The binder covers a largely helical surface of a dehydrogenase from Actinomycetaceae, along with a loop near the start of the target chain. It is an 80-residue minibinder that meets this surface mainly with its second and third helices.

Target sequence: MAELLDEWPIEDEGDTAFGLKELRASLAEKEEVAQIRRDHNLLYGVTAGAKVPPYESVHRNRDGLIFDEETLQVRSEYRKLGLQAPKLNQEPDDHIGLEFNFIAQSCLRSLDALDQDSTTDASRYYGIGAVFMEQHIMEWAPAMLEEAAEAAETRFYRGIMYMSLGALAAYAVGQ

Starting binder, the first lead: MTPEERFDELAEEILEALDGPAKDIFEELVEIFREVFDAVDESEEDEELDDELKEQLAFDFGAVAGAILAAAGKARKKRR

Predicted starting complex, target first:
């Protein structure tokens, strides 16, 4: 079952391949720490507001109103894996990094269950992640990442945005 | 745990779980992020600003890794 990832769904000419080339270029050009820090602050905001706020609630507000429904929903999903947002930065629970960390943990726990020949547990962990992808991440992250990739000024941030976009595109079509 | 330790633990767990082309991609990703973490340590900037950026880098890695793992898991399920 370890070979399930041998058929990686990333296309040679897609956004993930472009993102990886941008990341390699960031390294080869030795982009400065100050450039990367500045880009992060412009994208996600510190003082004047973010160009692309990294919170689900900001992007899904159909009426222009900010509700805590998404926050409560993601918190409930996090509890299924025994997780909760770290309090050290006091980020809202619907921060894109926290949501994707939940997906990473769901996937890794599914893989661990397969290694232990527990297909029931593997299916459960996969299903928890698949529901979260459908109900949360796929509802807002592709559009948010497209905006971030357009706004990014460093190859570093452009690279990670495009890699994430390519992965989500492959997820959407089942490749 | 420091953000670097969280990054290292997640990276190690992912690389242990993967084989083939996906592992190769993650190895490059981990190397790039490790270079950036090292550059922050060498930057001689304000310690608080460095700590903040390191926290953000750990989130950035987790996000791209989560997206990739989700795609890989779905491809397995749809295998013919």
């Amino acid at each position: 079952m370890a070979e399930l990832l041998d058929e990686w769904p990333i296309e040679d000419e897609g956004d993930t391949a472009f993102g990886l080339k941008e990341l390699r270029a960031s390294l080869a050009e030795k982009e400065e720490v100050a450039q990367i820090r500045r880009d992060h602050n412009l994208l996600y905001g510190v003082t004047a507001g973010a160009k692309v706020p990294p919170y689900e609630s900001v992007h899904r507000n159909r009426d222009g109103l900010i509700f805590d429904e998404e926050t409560l929903q993601v918190r409930s999903e996090y509890r299924k894996l025994g997780l909760q947002a770290p309090k050290l930065n006091q980020e809202p629970d619907d921060h894109i990094g926290l949501e994707f960390n939940f997906i990473a943990q769901s996937c890794l726990r599914s893989l661990d269950a397969l290694d232990q020949d527990s297909t029931t547990d593997a299916s459960r962990y996969y299903g928890i992640g698949a529901v979260f992808m459908e109900q949360h991440i796929m509802e807002w992250a592709p559009a948010m990442l497209e905006e971030a990739a357009e706004a990014a000024e460093t190859r570093f941030y452009r690279g990670i945005m495009y890699m994430s976009l390519g992965a989500l595109a492959a997820y959407a079509v089942g490749q | 745990m420091t953000p670097e330790e969280r990054f290292d633990e997640l990276a190690e767990e992912i690389l242990e779980a993967l084989d083939g082309p996906a592992k190769d991609i993650f190895e490059e990703l981990v190397e790039i992020f490790r270079e950036v973490f090292d550059a922050v340590d060498e930057s001689e900037e304000d310690e608080e600003l460095d700590d903040e950026l390191k926290e953000q880098l750990a989130f950035d890695f987790g996000a791209v890794a989560g997206a990739i793992l989700a795609a890989a898991g779905k491809a397995r399920k749809k295998r013919r």

All structures and binding outcomes here are computed, with none measured. Mutations always refer to the binder, and each mutant is built on the current lead and compared with it.

Binder I25, in the second helix, rests against target W8. Can you tell whether I25Y damages the predicted interface?

Prediction: No, binding likely holds. The tyrosine keeps W8 and also reaches target L20 and M163. There seems to be room for a ring, but it brings no clear benefit and is not kept.

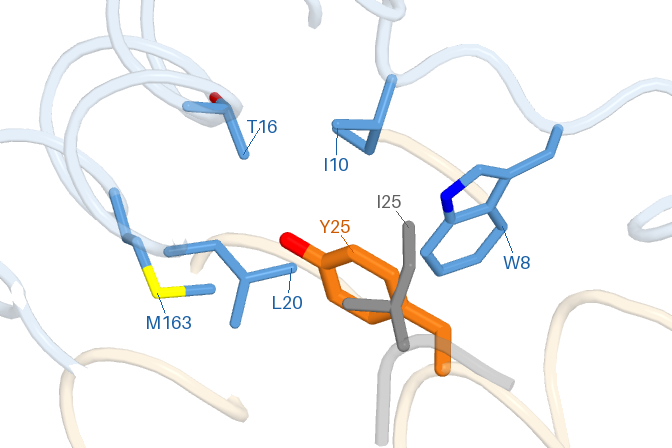
I25Y with target W8, L20 and M163; in close-ups the old side chain is gray, the new one orange and target residues blue. These views use one predicted model apiece and draw its polar contacts as dashes; the text goes by what most predictions agree on, which may be fewer bonds.

Binder F33 and V36 meet target F156, F33 also touches target I160, and binder D50 forms a salt bridge with target R37. Claim: F33L+V36S+D50E is predicted to bind better than the current lead. Agree or disagree?

Prediction: Disagree; it binds worse. Leucine loses I160, serine only grazes F156, and glutamate finds no steady partner. Binder E45 also loses its bridge to R37. Thinner hydrophobic packing and lost charge pairing could both contribute.

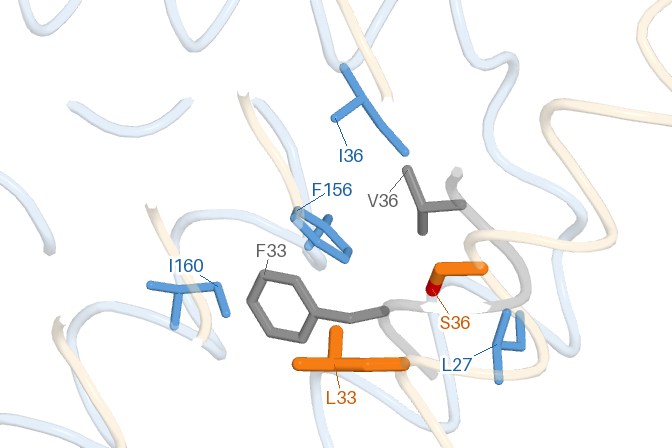
F33L+V36S with target L27, F156 and I160.

Binder R79, late in the third helix, forms a salt bridge with target E7. Does R79K hurt predicted binding?

Prediction: No, binding is essentially unchanged. Lysine keeps the bridge, suggesting that either positive side chain serves. The lead retains arginine.

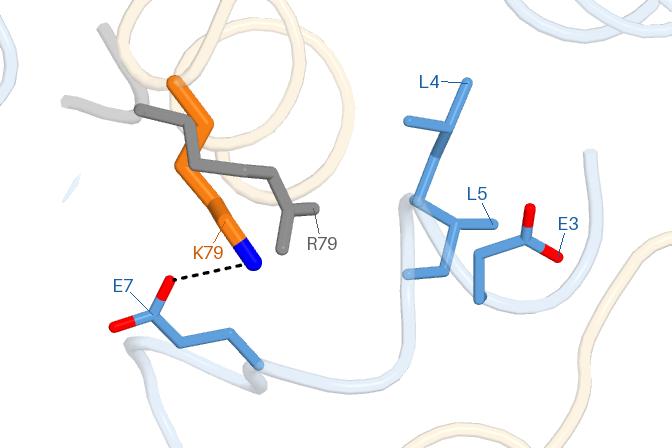
R79K with target L4, L5 and E7.

Binder Q56 hydrogen-bonds to target H40, while binder L57 and K78 touch target F156 and G174, respectively. Would you expect Q56R+L57I+K78R to damage the interface?

Prediction: Yes, binding likely suffers. R56 trades the hydrogen bond for a salt bridge to target E91, I57 keeps F156, and R78 leaves G174. The new bridge apparently cannot offset the other changes, though no single mutation can be blamed.

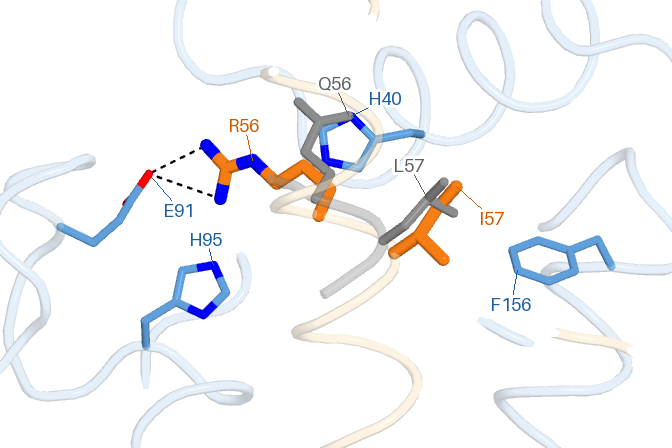
Q56R+L57I with target H40, E91 and F156.

Binder V40, in the second helix, lies against target V33. Claim: V40I improves predicted binding. Agree or disagree?

Prediction: Disagree; it's about equal. Isoleucine keeps the same partner, while binder S43 loses touch with it. The extra carbon seems to add little, and valine stays.

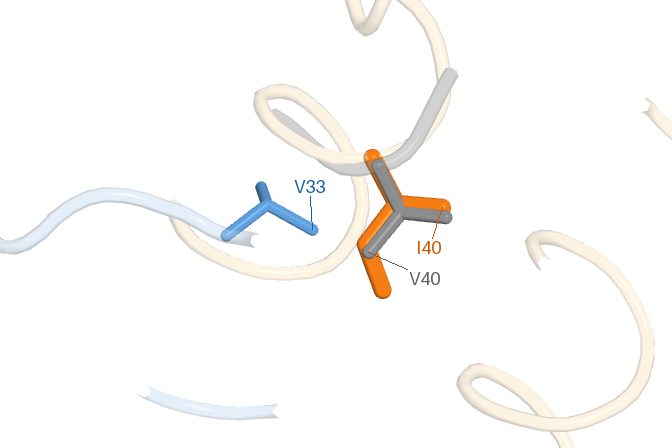
V40I with target V33.

Binder E55, in the third helix, has no steady target partner. Does E55Y hurt modelled binding?

Prediction: No, it makes little difference. Tyrosine finds no lasting partner either, which probably explains the indifference. The lead is unchanged.

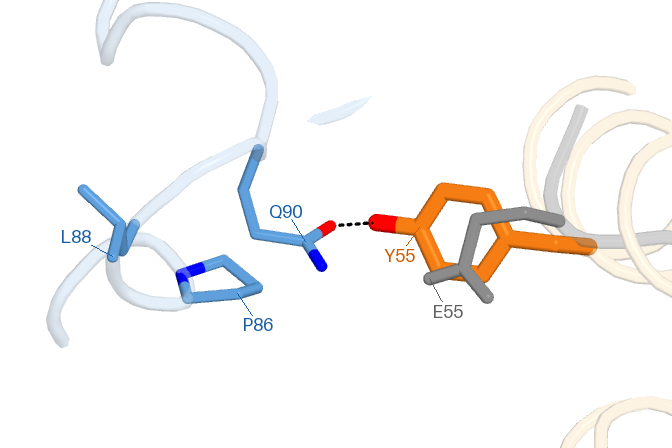
E55Y with target P86, L88 and Q90.

Binder F59, in the third helix, lies against target H95 and L98. Can you say whether F59Q damages the predicted interface?

Prediction: No, it likely benefits binding. Glutamine keeps H95 and touches target G97 instead of L98. A flexible, polar side chain may suit this junction of loop and helix better than a rigid ring. F59Q is carried forward in the current lead.

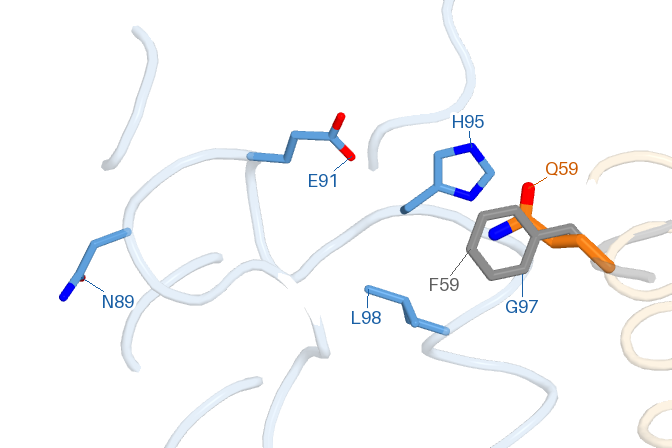
F59Q with target H95, G97 and L98.

Binder A67 faces target F100 and S164, binder I68 meets target W8, and binder R76 now only brushes target L111 and L114. Claim: A67L+I68V+R76K is a better binder in the model. Agree or disagree?

Prediction: Disagree; it binds worse. L67 adds target L168, V68 keeps W8, and K76 shifts to target E3 and L4. Binder A70 loses target M133, and binder E28 loses target L20. These contacts do not reveal which mutation is responsible.

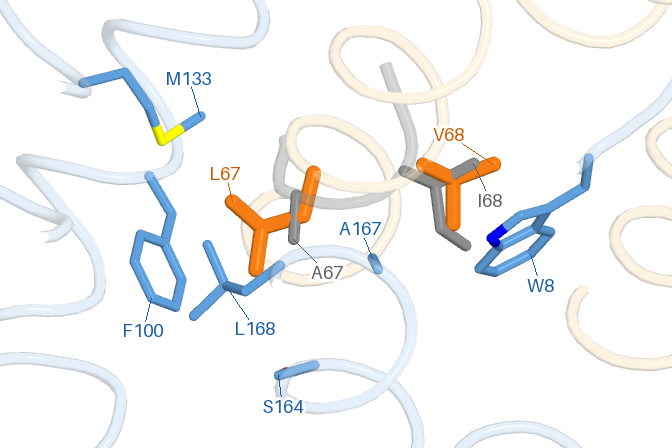
A67L+I68V with target W8, F100, S164 and L168.

Binder E13 touches target L108, binder E35 touches target L27, and binder A67 sits by target F100 and S164. Does E13L+E35R+A67Q hurt predicted binding?

Prediction: Yes, it does. L13 and R35 keep their partners, while Q67 reaches target L168 and hydrogen-bonds to S164. Binder L69, A70 and K74 each lose contact with part of the target. Burying a polar amide among hydrophobic residues may be costly, but its effect is not isolated.

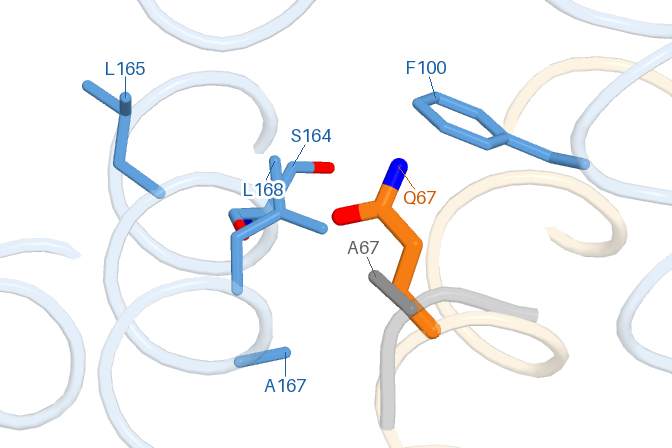
A67Q with target F100, S164 and L168.

Binder L57 meets target F156, A67 faces target F100 and S164, and the terminal R80 has no steady partner. Would you expect L57Y+A67K+R80A to damage the interface?

Prediction: Yes, binding likely suffers badly. Y57 adds target I36, and A80 just grazes target L114. K67 hydrogen-bonds to S164 but lies among target F100, A167 and L168. A charge in such greasy surroundings is a plausible cost, as is crowding by the tyrosine.

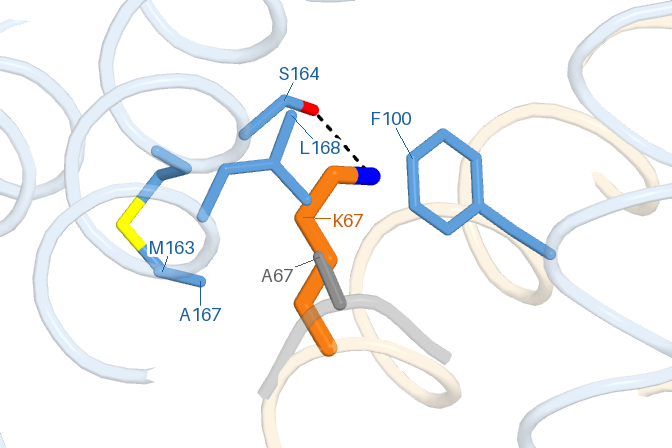
A67K with target F100, S164, A167 and L168.

Binder L57 touches target F156, binder A70 touches target M133 and Y171, and binder A71 nestles among target W8, A167 and Y171. Claim: L57T+A70G+A71R improves predicted binding. Agree or disagree?

Prediction: Disagree; it binds far worse. T57 loses F156, and G70 makes only faint contact. R71 adds target A170 but brings a long, charged side chain into a hydrophobic site. Lost packing, a glycine-loosened helix and buried charge may all contribute.

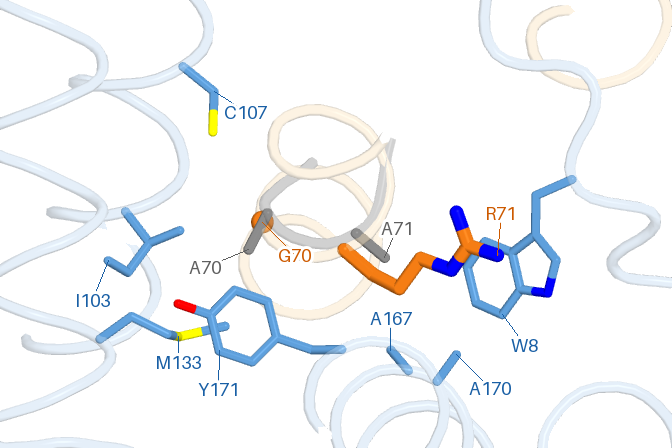
A70G+A71R with target W8, M133, A167 and Y171.

Binder R76 only skims target L111 and L114. Does R76K on its own hurt predicted binding?

Prediction: No, binding is essentially unchanged, and arginine stays. Lysine settles against target L4. This suggests that the earlier setback with A67L+I68V+R76K came from the other mutations or from the combination.

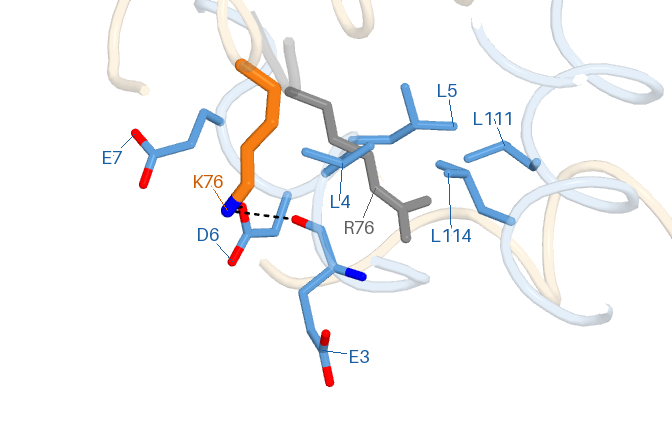
R76K with target L4, L111 and L114.

Binder F33 covers target F156 and I160, binder L53 leans on target R37, and binder A75 brushes target W8. Can you tell whether F33W+L53I+A75M damages the predicted interface?

Prediction: No, binding likely holds. W33 keeps both partners, I53 adds target V33, and M75 reaches target E7 and P9, although binder D50 loses its salt bridge. Gains and losses may cancel, and the mutant is not kept.

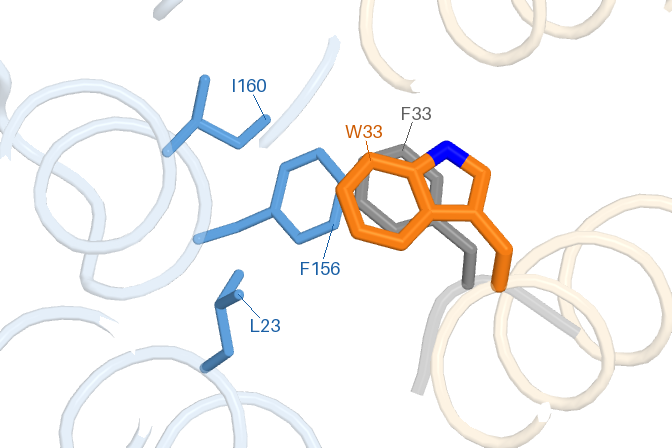
F33W with target L23, F156 and I160.

Binder A22 touches target W8, binder D60 hydrogen-bonds to target Y157, and R76 skims target L111 and L114. Claim: A22V+D60F+R76T is expected to bind better than the current lead. Agree or disagree?

Prediction: Disagree; it binds worse. V22 keeps W8, and T76 makes only light contact. F60 spreads across target H95, I96, Y157, I160 and M161 but cannot make the hydrogen bond, and binder Q56 loses its bond to target H40. The added packing may not repay those polar losses.

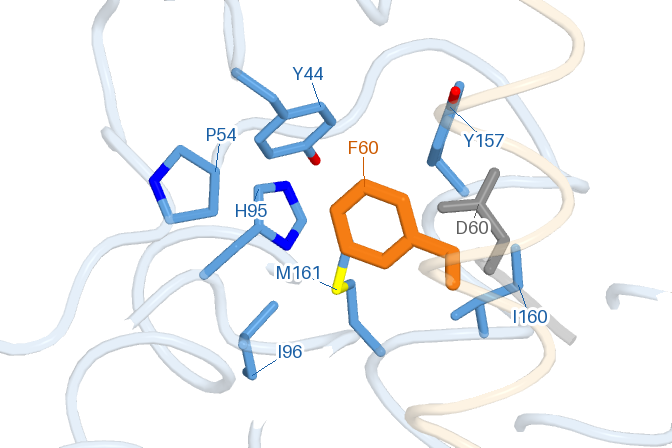
D60F with target H95, I96, Y157, I160 and M161.

Binder F33 and L57 both meet target F156, with F33 also on target I160, while R76 lies near target L111 and L114. Does F33Q+L57Q+R76K hurt modelled binding?

Prediction: Yes, severely. Q33 nearly loses the patch, Q57 still touches F156, and the hydrogen bonds to target H40 and Y157 disappear. K76 gains a salt bridge to target D115. Since R76K alone is neutral, the likelier cause is placing polar glutamines against a hydrophobic patch.

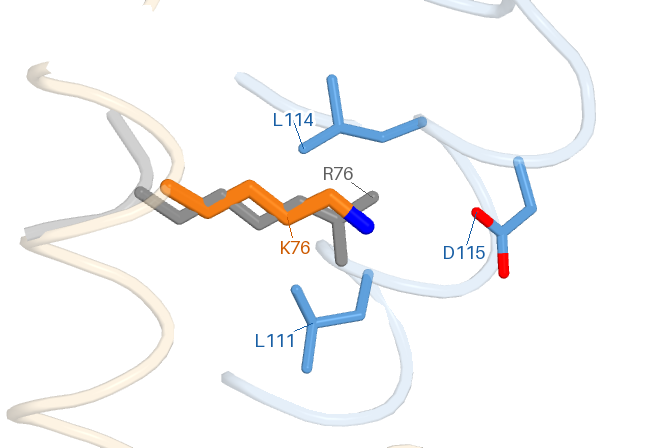
R76K with target L111, L114 and D115.

Binder A63 and A67 both touch target F100, A67 also meets target S164, and binder G73 grazes target Y126. Would you expect A63G+A67L+G73Q to damage the interface?

Prediction: No, it likely benefits binding, and this mutant becomes the current lead. G63 draws back from F100, while L67 adds target L168. Q73 lies against target C107 and Y126 and hydrogen-bonds to target S110. The glycine may make room for leucine, and glutamine may fill a gap. A67L also appears in a poorer mutant, so the credit belongs to the combination.

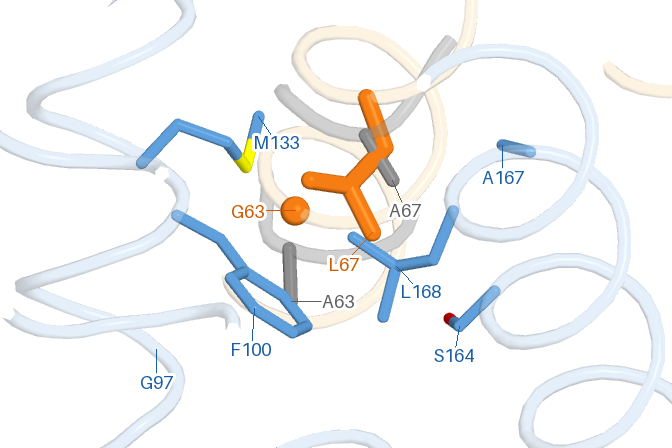
A63G+A67L with target F100, S164 and L168.

The best design overall carries F59Q+A63G+A67L+G73Q. It is predicted to bind better than the starting binder, with a confidently modelled interface.

Final sequence: MTPEERFDELAEEILEALDGPAKDIFEELVEIFREVFDAVDESEEDEELDDELKEQLAQDFGGVAGLILAAAQKARKKRR

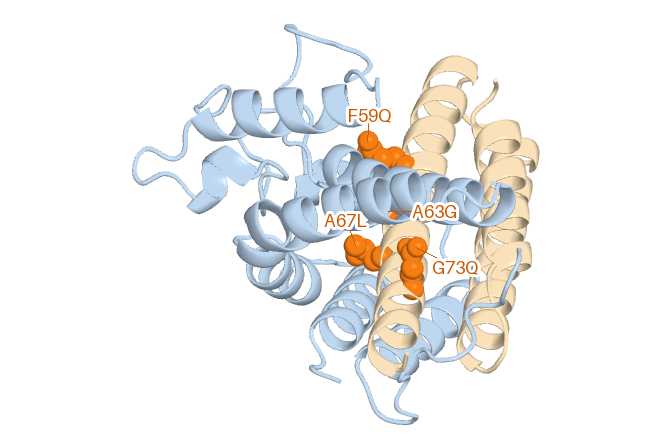
The final complex, with the target pale blue, the binder pale orange and side chains that differ from the start as orange spheres.

For this target, the predictions favor hydrophobic side chains at binder positions 33, 36 and 57, around target F156 and I160, with an aromatic ring at 33. Binder A22, I25 and I68 cover target W8, and small alanines at 70 and 71 fit against target Y171. Leucine at 67 suits target F100 and L168 when accompanied by G63 and Q73.

Among polar contacts, the predictions favor keeping binder Q56 on target H40, D60 on target Y157, and the acidic E45 and D50 near target R37. Glutamine at 59 is the only improvement traced to a single mutation, while positions 25, 40, 55, 76 and 79 tolerate the replacements tried.

The predictions argue against polar residues at 33, 36 and 57, glutamine or lysine at 67, arginine at 71, and trading the hydrogen bond at 60 for bulk. These warnings all come from combined mutations, so they are inferences. Throughout, matching the chemistry of each target patch appears to matter more than simply touching more of it.